The site on this target, a probable nitrogen regulatory IIA protein from Puniceispirillum, posed a problem of mixed chemistry. Its leucines, valines and isoleucine lay among arginines, lysines and aspartates, so a binder had to cover greasy surface without stranding charges away from water.

Target sequence: MTDGSFIEQQQILVGLKVNSKKHLIEALCAEAAKAHKIESRDLCAAVMKRERLGSTGVGNGVAIPHAAINSVDEPIAVMAILDSPVAFDAADGRDVDIACLVIGPEASDQAQLQMLSSVSQVLRKATNCSKLRAAQTAAEALMAIQNITQSKAA

Starting design, a 68-residue minibinder: NKLEELKRFVKEFIKNMLLAYWFLIEDEEEEESEEEREEAEELLARTFERNYKKGKEFIEEIIEEENQ

Structure prediction before any mutation:
């Protein structure tokens, strides 16, 4: 879905204060673990192991860290808008201030791929990122994402 | 269980390249300048090269473990 339906307000952290790539991944994983029977450490280990295979910093200050694990039945997303950017070894060399964690079931690559595609299509638009960066609450951030199909031009 | 590790690596490599493609390549009716297109193409190529290097390192690690 390109209209932000993959995520809800509780899955958005605005003004997140982290000081490193590892700290950001740990914070995202901790939030994902709150609503699921998953140890935050196990999520973080899986994401860091995946990140070692190649940075998920895709450019324009955006990262989409992800991993597949056996202990979930459906994809989980957690989005964070950071107070200050952190180094993420992104392909364009830019520090990251918007991240969206995607955890998918190992049993279904298709489910995770669909969510990764949806997140990418939302976050590739500079206008969406501008609205997210300006958001002061999770509700404002969600509204910015939900208006993607209506606000197509920069 | 080296085969399962390789399968996971291949899946993640493909996902990483798809993610880069979806993020950088023009969707539907988006207009782009020549400068924007050149930047996107360069970034996609750089992303591929970085993932390719990591893939070689990963495969070499698997080969070394198999020889033990």
């Amino acid at each position: 879905m390109t209209d932000g339906s993959f995520i809800e307000q509780q899955q958005i952290l605005v003004g997140l204060k982290v000081n490193s790539k590892k700290h950001l991944i740990e914070a995202l994983c901790a939030e994902a673990a709150k609503a699921h029977k998953i140890e935050s450490r196990d999520l973080c280990a899986a994401v860091m192991k995946r990140e070692r295979l190649g940075s998920t910093g895709v450019g324009n200050g955006v990262a989409i860290p992800h991993a597949a694990i056996n202990s979930v039945d459906e994809p989980i997303a957690v989005m964070a808008i950071l107070d200050s950017p952190v180094a993420f070894d992104a392909a364009d060399g830019r520090d990251v201030d918007i991240a969206c964690l995607v955890i998918g079931p190992e049993a279904s690559d298709q489910a995770q791929l669909q969510m990764l595609s949806s997140v990418s299509q939302v976050l590739r638009k500079a206008t969406n990122c501008s609205k997210l960066r300006a958001a002061q609450t999770a509700a404002e951030a969600l509204m910015a994402i939900q208006n993607i199909t209506q606000s197509k031009a920069a | 269980n080296k085969l399962e590790e390789l399968k996971r690596f291949v899946k993640e490599f493909i996902k990483n390249m798809l993610l880069a493609y979806w993020f950088l390549i023009e969707d539907e009716e988006e207009e782009e300048s020549e400068e924007e297109r050149e930047e996107a193409e360069e970034l996609l190529a750089r992303t591929f090269e970085r993932n390719y290097k990591k893939g070689k390192e990963f495969i070499e690690e698997i080969i070394e473990e198999e020889n033990q």

Nothing here was measured: the structures were predicted, and every judgment about binding was drawn from them. The starting design had no reliably modelled position on the target and served as the first running best. Each variant mutated the running best, and its mutations were carried forward only if it improved on that design.

## Variant 1: positions 12 and 24

With p.Glu12Phe and p.Leu24Lys, both in the binder's first helix, the design scored below the start. One mutation replaced a charge with an aromatic ring and the other charged a hydrophobic position. Neither design docked convincingly, so contacts could not explain the drop.

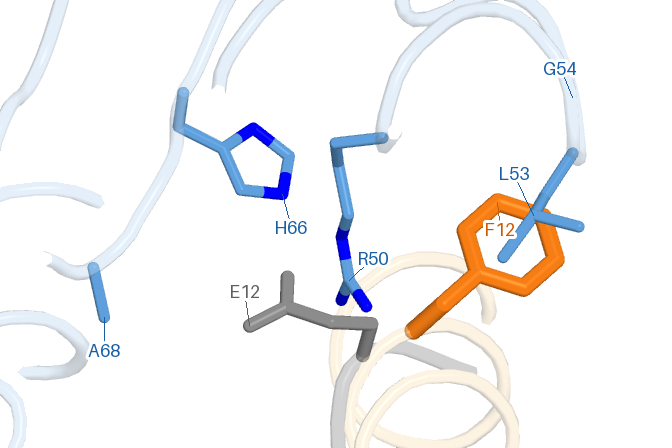
Binder mutation p.Glu12Phe near target Arg50, Leu53 and His66, with the old side chain gray, the new one orange and target residues blue. Dashes in these pictures mark polar contacts in a single prediction; the text goes by what most predictions agree on, which may be fewer bonds.

## Variant 2: positions 24 and 27

Combining p.Leu24Met in the first helix with p.Asp27Glu in the following loop gave a poorer predicted binder. Both mutations were conservative, offering longer, more flexible side chains, and the binding mode remained unresolved.

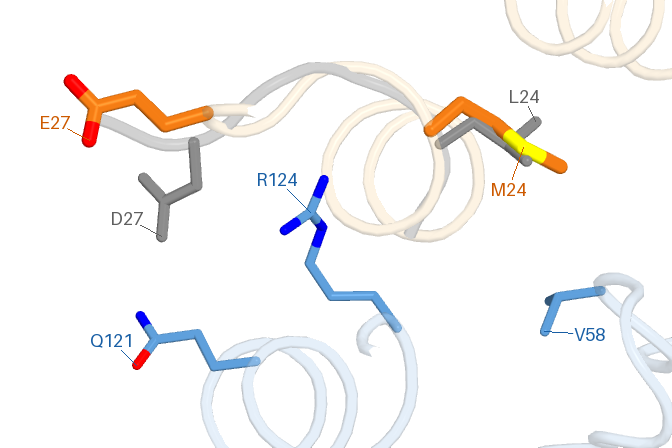
Mutations p.Leu24Met and p.Asp27Glu with target Val58, Gln121 and Arg124.

## Variant 3: positions 46 and 54

Predicted affinity decreased with p.Arg46Trp and p.Lys54Glu. These stripped two positive charges from the second helix and added a negative one, but there was still no dependable interface from which to read a cause.

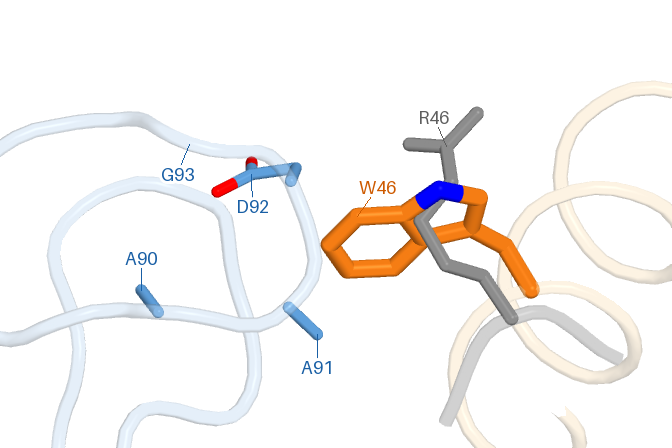
Mutation p.Arg46Trp with target Ala90, Ala91 and Asp92.

## Variant 4: positions 8 and 23

The first-helix pair p.Arg8Tyr and p.Phe23Asp was predicted to be damaging. The helix gained an aromatic ring near its start and traded another for a carboxylate near its end. With placement still uncertain, neither mutation could be singled out.

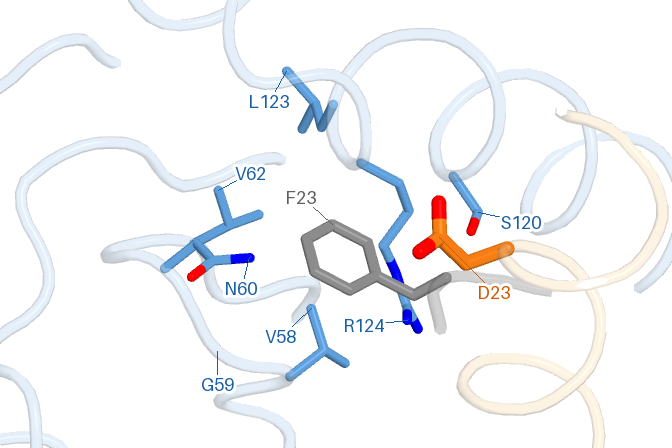
Mutation p.Phe23Asp with target Val58, Val62, Leu123 and Arg124.

## Variant 5: positions 18 and 29

Together, p.Leu18Ala in the first helix and p.Glu29Asp in the loop were predicted to be tolerated, scoring about level with the start. Shortening these side chains did not settle the binder on the target, and neither mutation was kept.

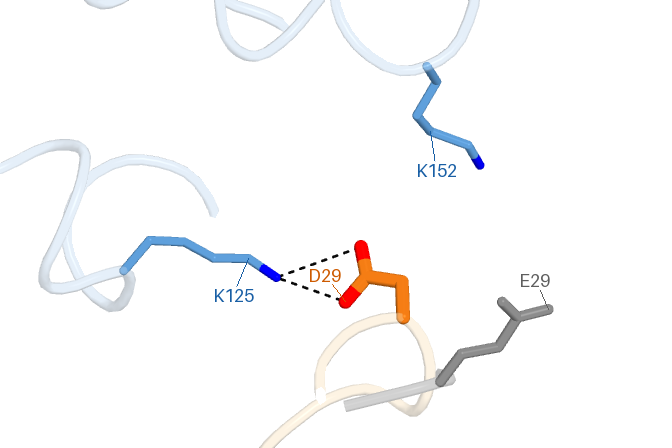
Mutation p.Glu29Asp with target Lys125 and Lys152.

## Variant 6: position 8

On its own, p.Arg8Phe increased predicted affinity and became the running best. A credible complex now emerged, with Phe8 of the first helix lying against target Lys49 and Leu53. The ring suited the leucine and the lysine's hydrocarbon stem, whereas arginine had probably been repelled by this basic patch. The tyrosine in variant 4 might have suited it too, but was never tried without Asp23.

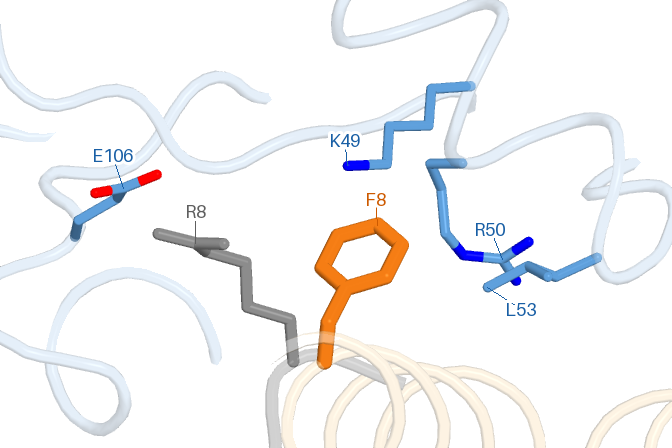
Mutation p.Arg8Phe with target Lys49, Arg50 and Leu53.

## Variant 7: positions 15 and 22

The design carrying p.Lys15Asn and p.Trp22His was predicted to bind worse. Binder Lys15 had formed a salt bridge with target Asp109, hydrogen-bonded to Gln112 and touched Leu113. Further along the first helix, Trp22 had covered target Leu113, Leu116 and Ser117. The complex became uncertain again, plausibly because asparagine lacked lysine's reach and charge, though the smaller ring at 22 could also have contributed.

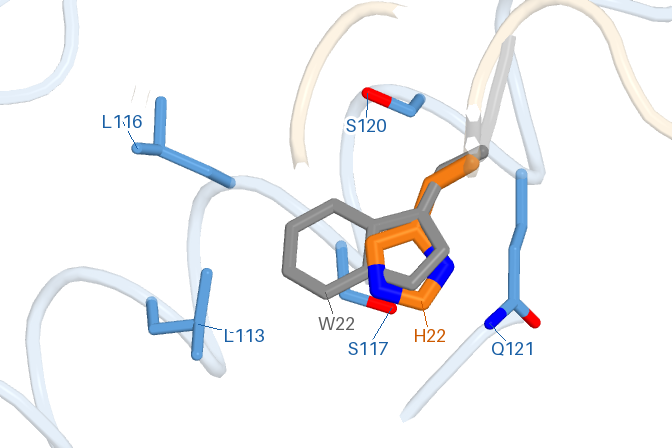
Mutation p.Trp22His with target Leu113, Leu116 and Ser117.

## Variant 8: positions 22 and 24

Introducing p.Trp22Ala and p.Leu24Glu produced a far poorer predicted binder, with no trustworthy docking. Alanine gave up the tryptophan's broad packing surface. Binder Leu24 had held target Arg124 through a backbone hydrogen bond, which glutamate could in principle also make, so contacts left that mutation's share unclear.

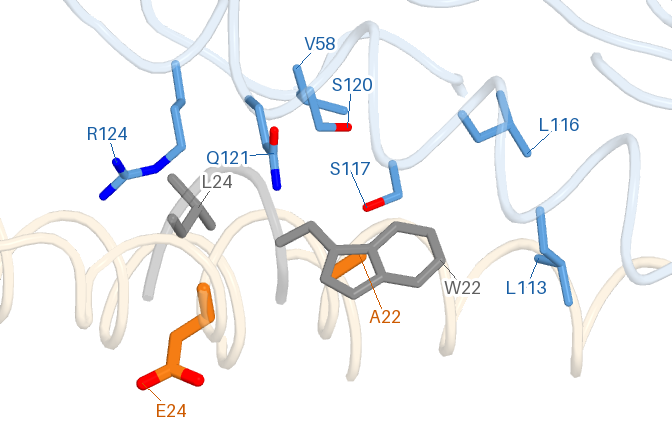
Mutations p.Trp22Ala and p.Leu24Glu with target Leu113, Leu116, Ser117 and Arg124.

## Variant 9: positions 24 and 50

The variant with p.Leu24Gly and p.Arg50Met scored below the running best and lost its defined placement. From the second helix, the binder's Arg50 had paired with target Asp89 and hydrogen-bonded to the backbone of Asp89 and Ala90. Methionine could not replace those bonds. Glycine may also have loosened the helix end facing target Arg124.

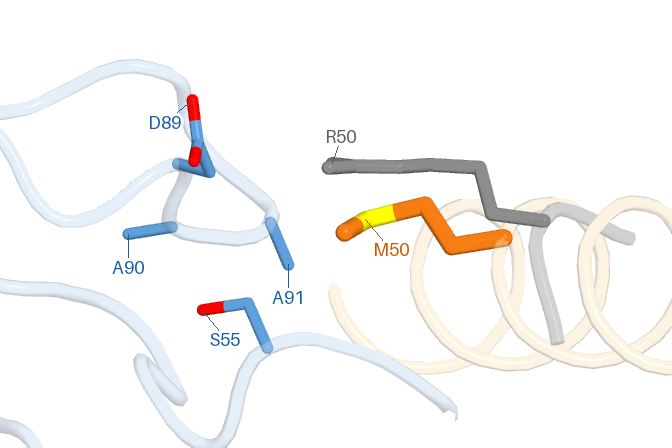
Binder mutation p.Arg50Met with target Asp89, Ala90 and Ala91.

## Variant 10: positions 22 and 26

Predicted affinity increased greatly with p.Trp22Gln and p.Glu26Gly, and both were carried forward. Gln22 gave up tryptophan's contacts with target Leu113 and Leu116 but still touched Ser117 and kept the backbone hydrogen bond to Arg124. In the loop, Gly26 only grazed that arginine, to which Glu26 had made a backbone hydrogen bond.

Elsewhere, binder Ile25 gained a backbone hydrogen bond to target Arg124, Glu5 formed a salt bridge with target Lys49, and Lys15 packed against target Asp109. Binder Asp27 lost its hold on target Arg124, and binder Arg50 its bond to target Ala90. Glycine may have let the loop reseat, but the two mutations were not separated. Tryptophan, at least, was dispensable in this setting.

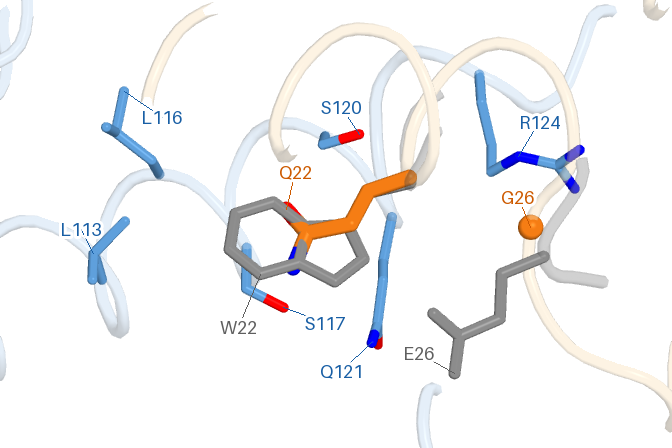
Mutations p.Trp22Gln and p.Glu26Gly with target Leu113, Leu116, Ser117 and Arg124.

## Variant 11: positions 30 and 61

Adding p.Glu30Pro and p.Glu61Tyr was predicted to be damaging. Glu30 in the binder's loop had formed a salt bridge with target Arg124, and Glu61 in the second helix another with target Arg52. Neither replacement kept a stable contact, suggesting that at least one of these charge pairs mattered.

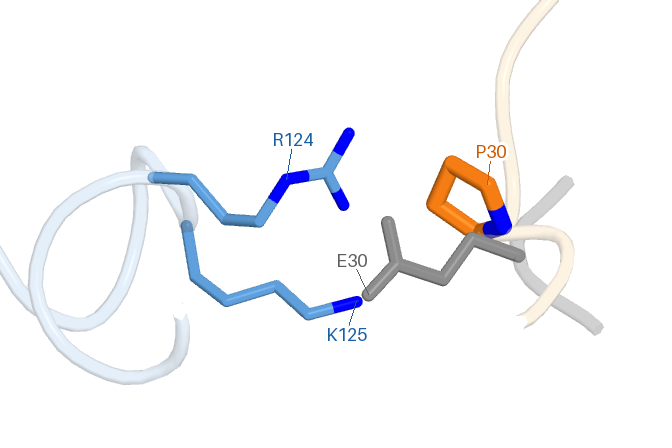
Mutation p.Glu30Pro with target Arg124 and Lys125.

## Variant 12: positions 5 and 58

With p.Glu5Gln and p.Phe58Met, the design was predicted to bind worse. Neutral Gln5 in the first helix lost the salt bridge to target Lys49. In the second helix, Met58 reached only target Leu53, where phenylalanine had also covered Arg52. Either loss could account for the decline, which a restored bond from binder Arg50 to target Ala90 did not offset.

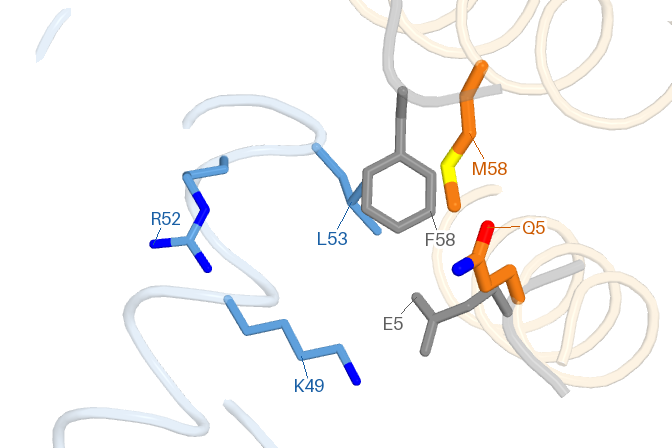
Mutations p.Glu5Gln and p.Phe58Met with target Lys49, Arg52 and Leu53.

## Variant 13: positions 9 and 12

The first-helix mutations p.Phe9Leu and p.Glu12Ser were predicted to be advantageous and joined the running best. Leu9 packed against target Leu53, as phenylalanine had. Ser12 only brushed target Arg50 and Leu53, giving up glutamate's packing on both and its salt bridge to the arginine. Binder Lys15 gained packing with target Gln112, while binder Arg50 lost contact with target Ala91. The contacts did not readily explain the gain, though smaller side chains may have eased crowding.

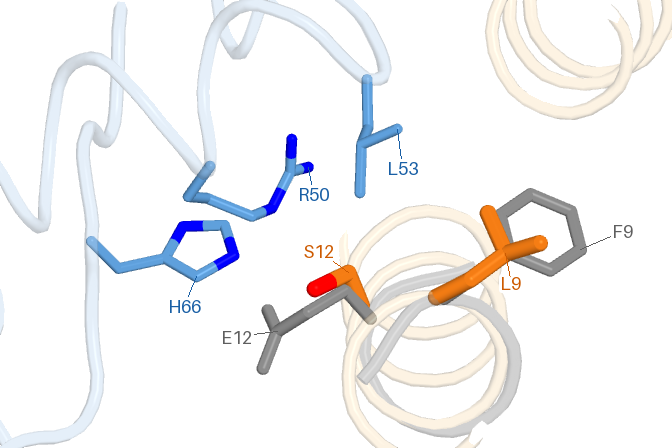
Mutations p.Phe9Leu and p.Glu12Ser with target Arg50, Leu53 and His66.

## Variant 14: position 16

The single mutation p.Asn16Asp decreased predicted affinity. Midway along the first helix, Asn16 had packed against and hydrogen-bonded to target Arg50. Aspartate made a salt bridge with that arginine and a hydrogen bond to target His66. These apparently attractive contacts did not explain the result; perhaps removing water from the carboxylate cost more than they returned.

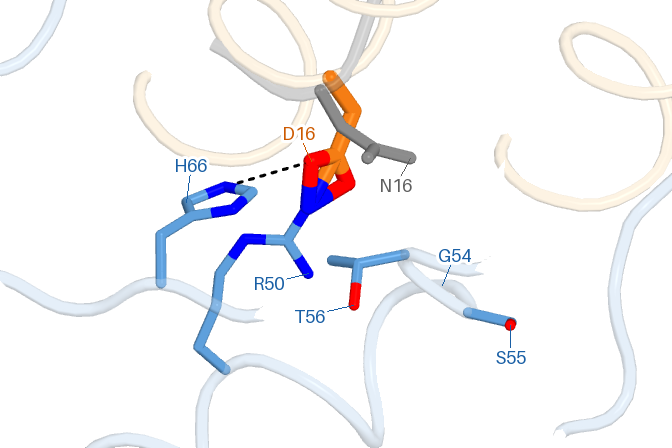
Mutation p.Asn16Asp with target Arg50, Thr56 and His66.

## Variant 15: position 23

Substituting p.Phe23Tyr left predicted affinity essentially unchanged, and it was not kept. Both rings nestled against target Val58, Gly59, Val62, Leu123 and Arg124, with backbone hydrogen bonds to Ser120 and Arg124. Tyrosine added hydrogen bonds to the backbone of target Gly59 and Leu123, and binder Leu18 reached target Leu113. The hydroxyl may merely have exchanged bonds with water for bonds with protein.

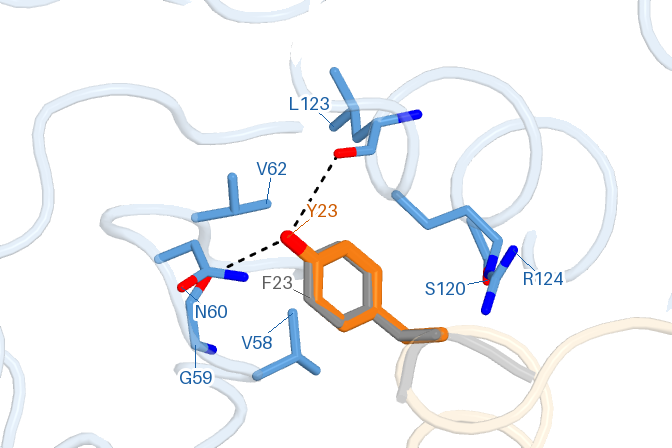
Mutation p.Phe23Tyr with target Val58, Gly59, Val62 and Leu123.

## Variant 16: positions 16 and 23

Pairing p.Asn16Asp with p.Phe23Met scored far below the running best, and the complex could no longer be modelled reliably. Asp16 alone had done less harm and stayed docked, so the additional damage pointed to Met23. A flexible chain probably filled the pocket around target Val58 and Leu123 less well than a flat ring.

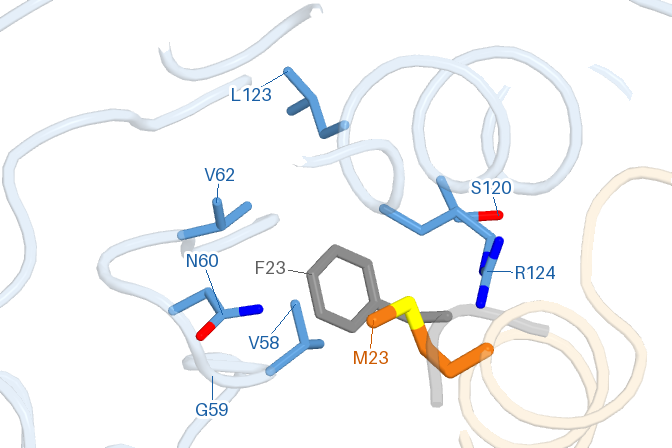
Mutation p.Phe23Met with target Val58, Val62, Leu123 and Arg124.

## The overall best and the target's preferences

Variant 13 was the overall best, carrying p.Arg8Phe, p.Phe9Leu, p.Glu12Ser, p.Trp22Gln and p.Glu26Gly. It was a far better predicted binder than the start, with a confidently modelled interface.

Final sequence: NKLEELKFLVKSFIKNMLLAYQFLIGDEEEEESEEEREEAEELLARTFERNYKKGKEFIEEIIEEENQ

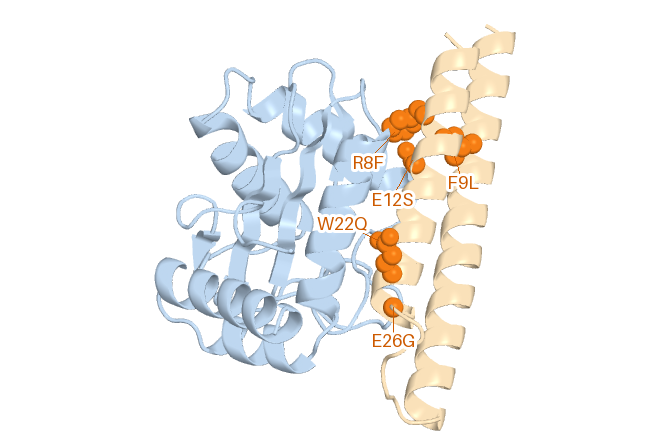
The final complex, with the target pale blue, the binder pale orange and side chains differing from the start shown as orange spheres.

The predictions favored a first helix spanning two hydrophobic patches. Binder Phe8 and Leu9 covered target Leu53, helped by Phe58 from the second helix. Further along, binder Leu19 met target Val58, Ile64 and Leu116, and position 23 suited an aromatic ring, either phenylalanine or tyrosine.

Complementary charges surrounded this core: binder Glu5 faced target Lys49, Glu30 faced target Arg124 and Lys125, Lys11 and Lys15 faced target Asp109, and binder Arg50 faced target Asp89. Their individual values were never isolated. Backbone hydrogen bonds from binder positions 22, 23 and 25 also held target Arg124. The models preferred Gln22 together with Gly26, and small Ser12 together with Leu9.

They argued against arginine at binder position 8, aspartate in place of neutral Asn16, a non-aromatic residue at 23, and removing the surrounding charge pairs. Every variant that replaced Leu24 also scored lower, though always alongside a second mutation.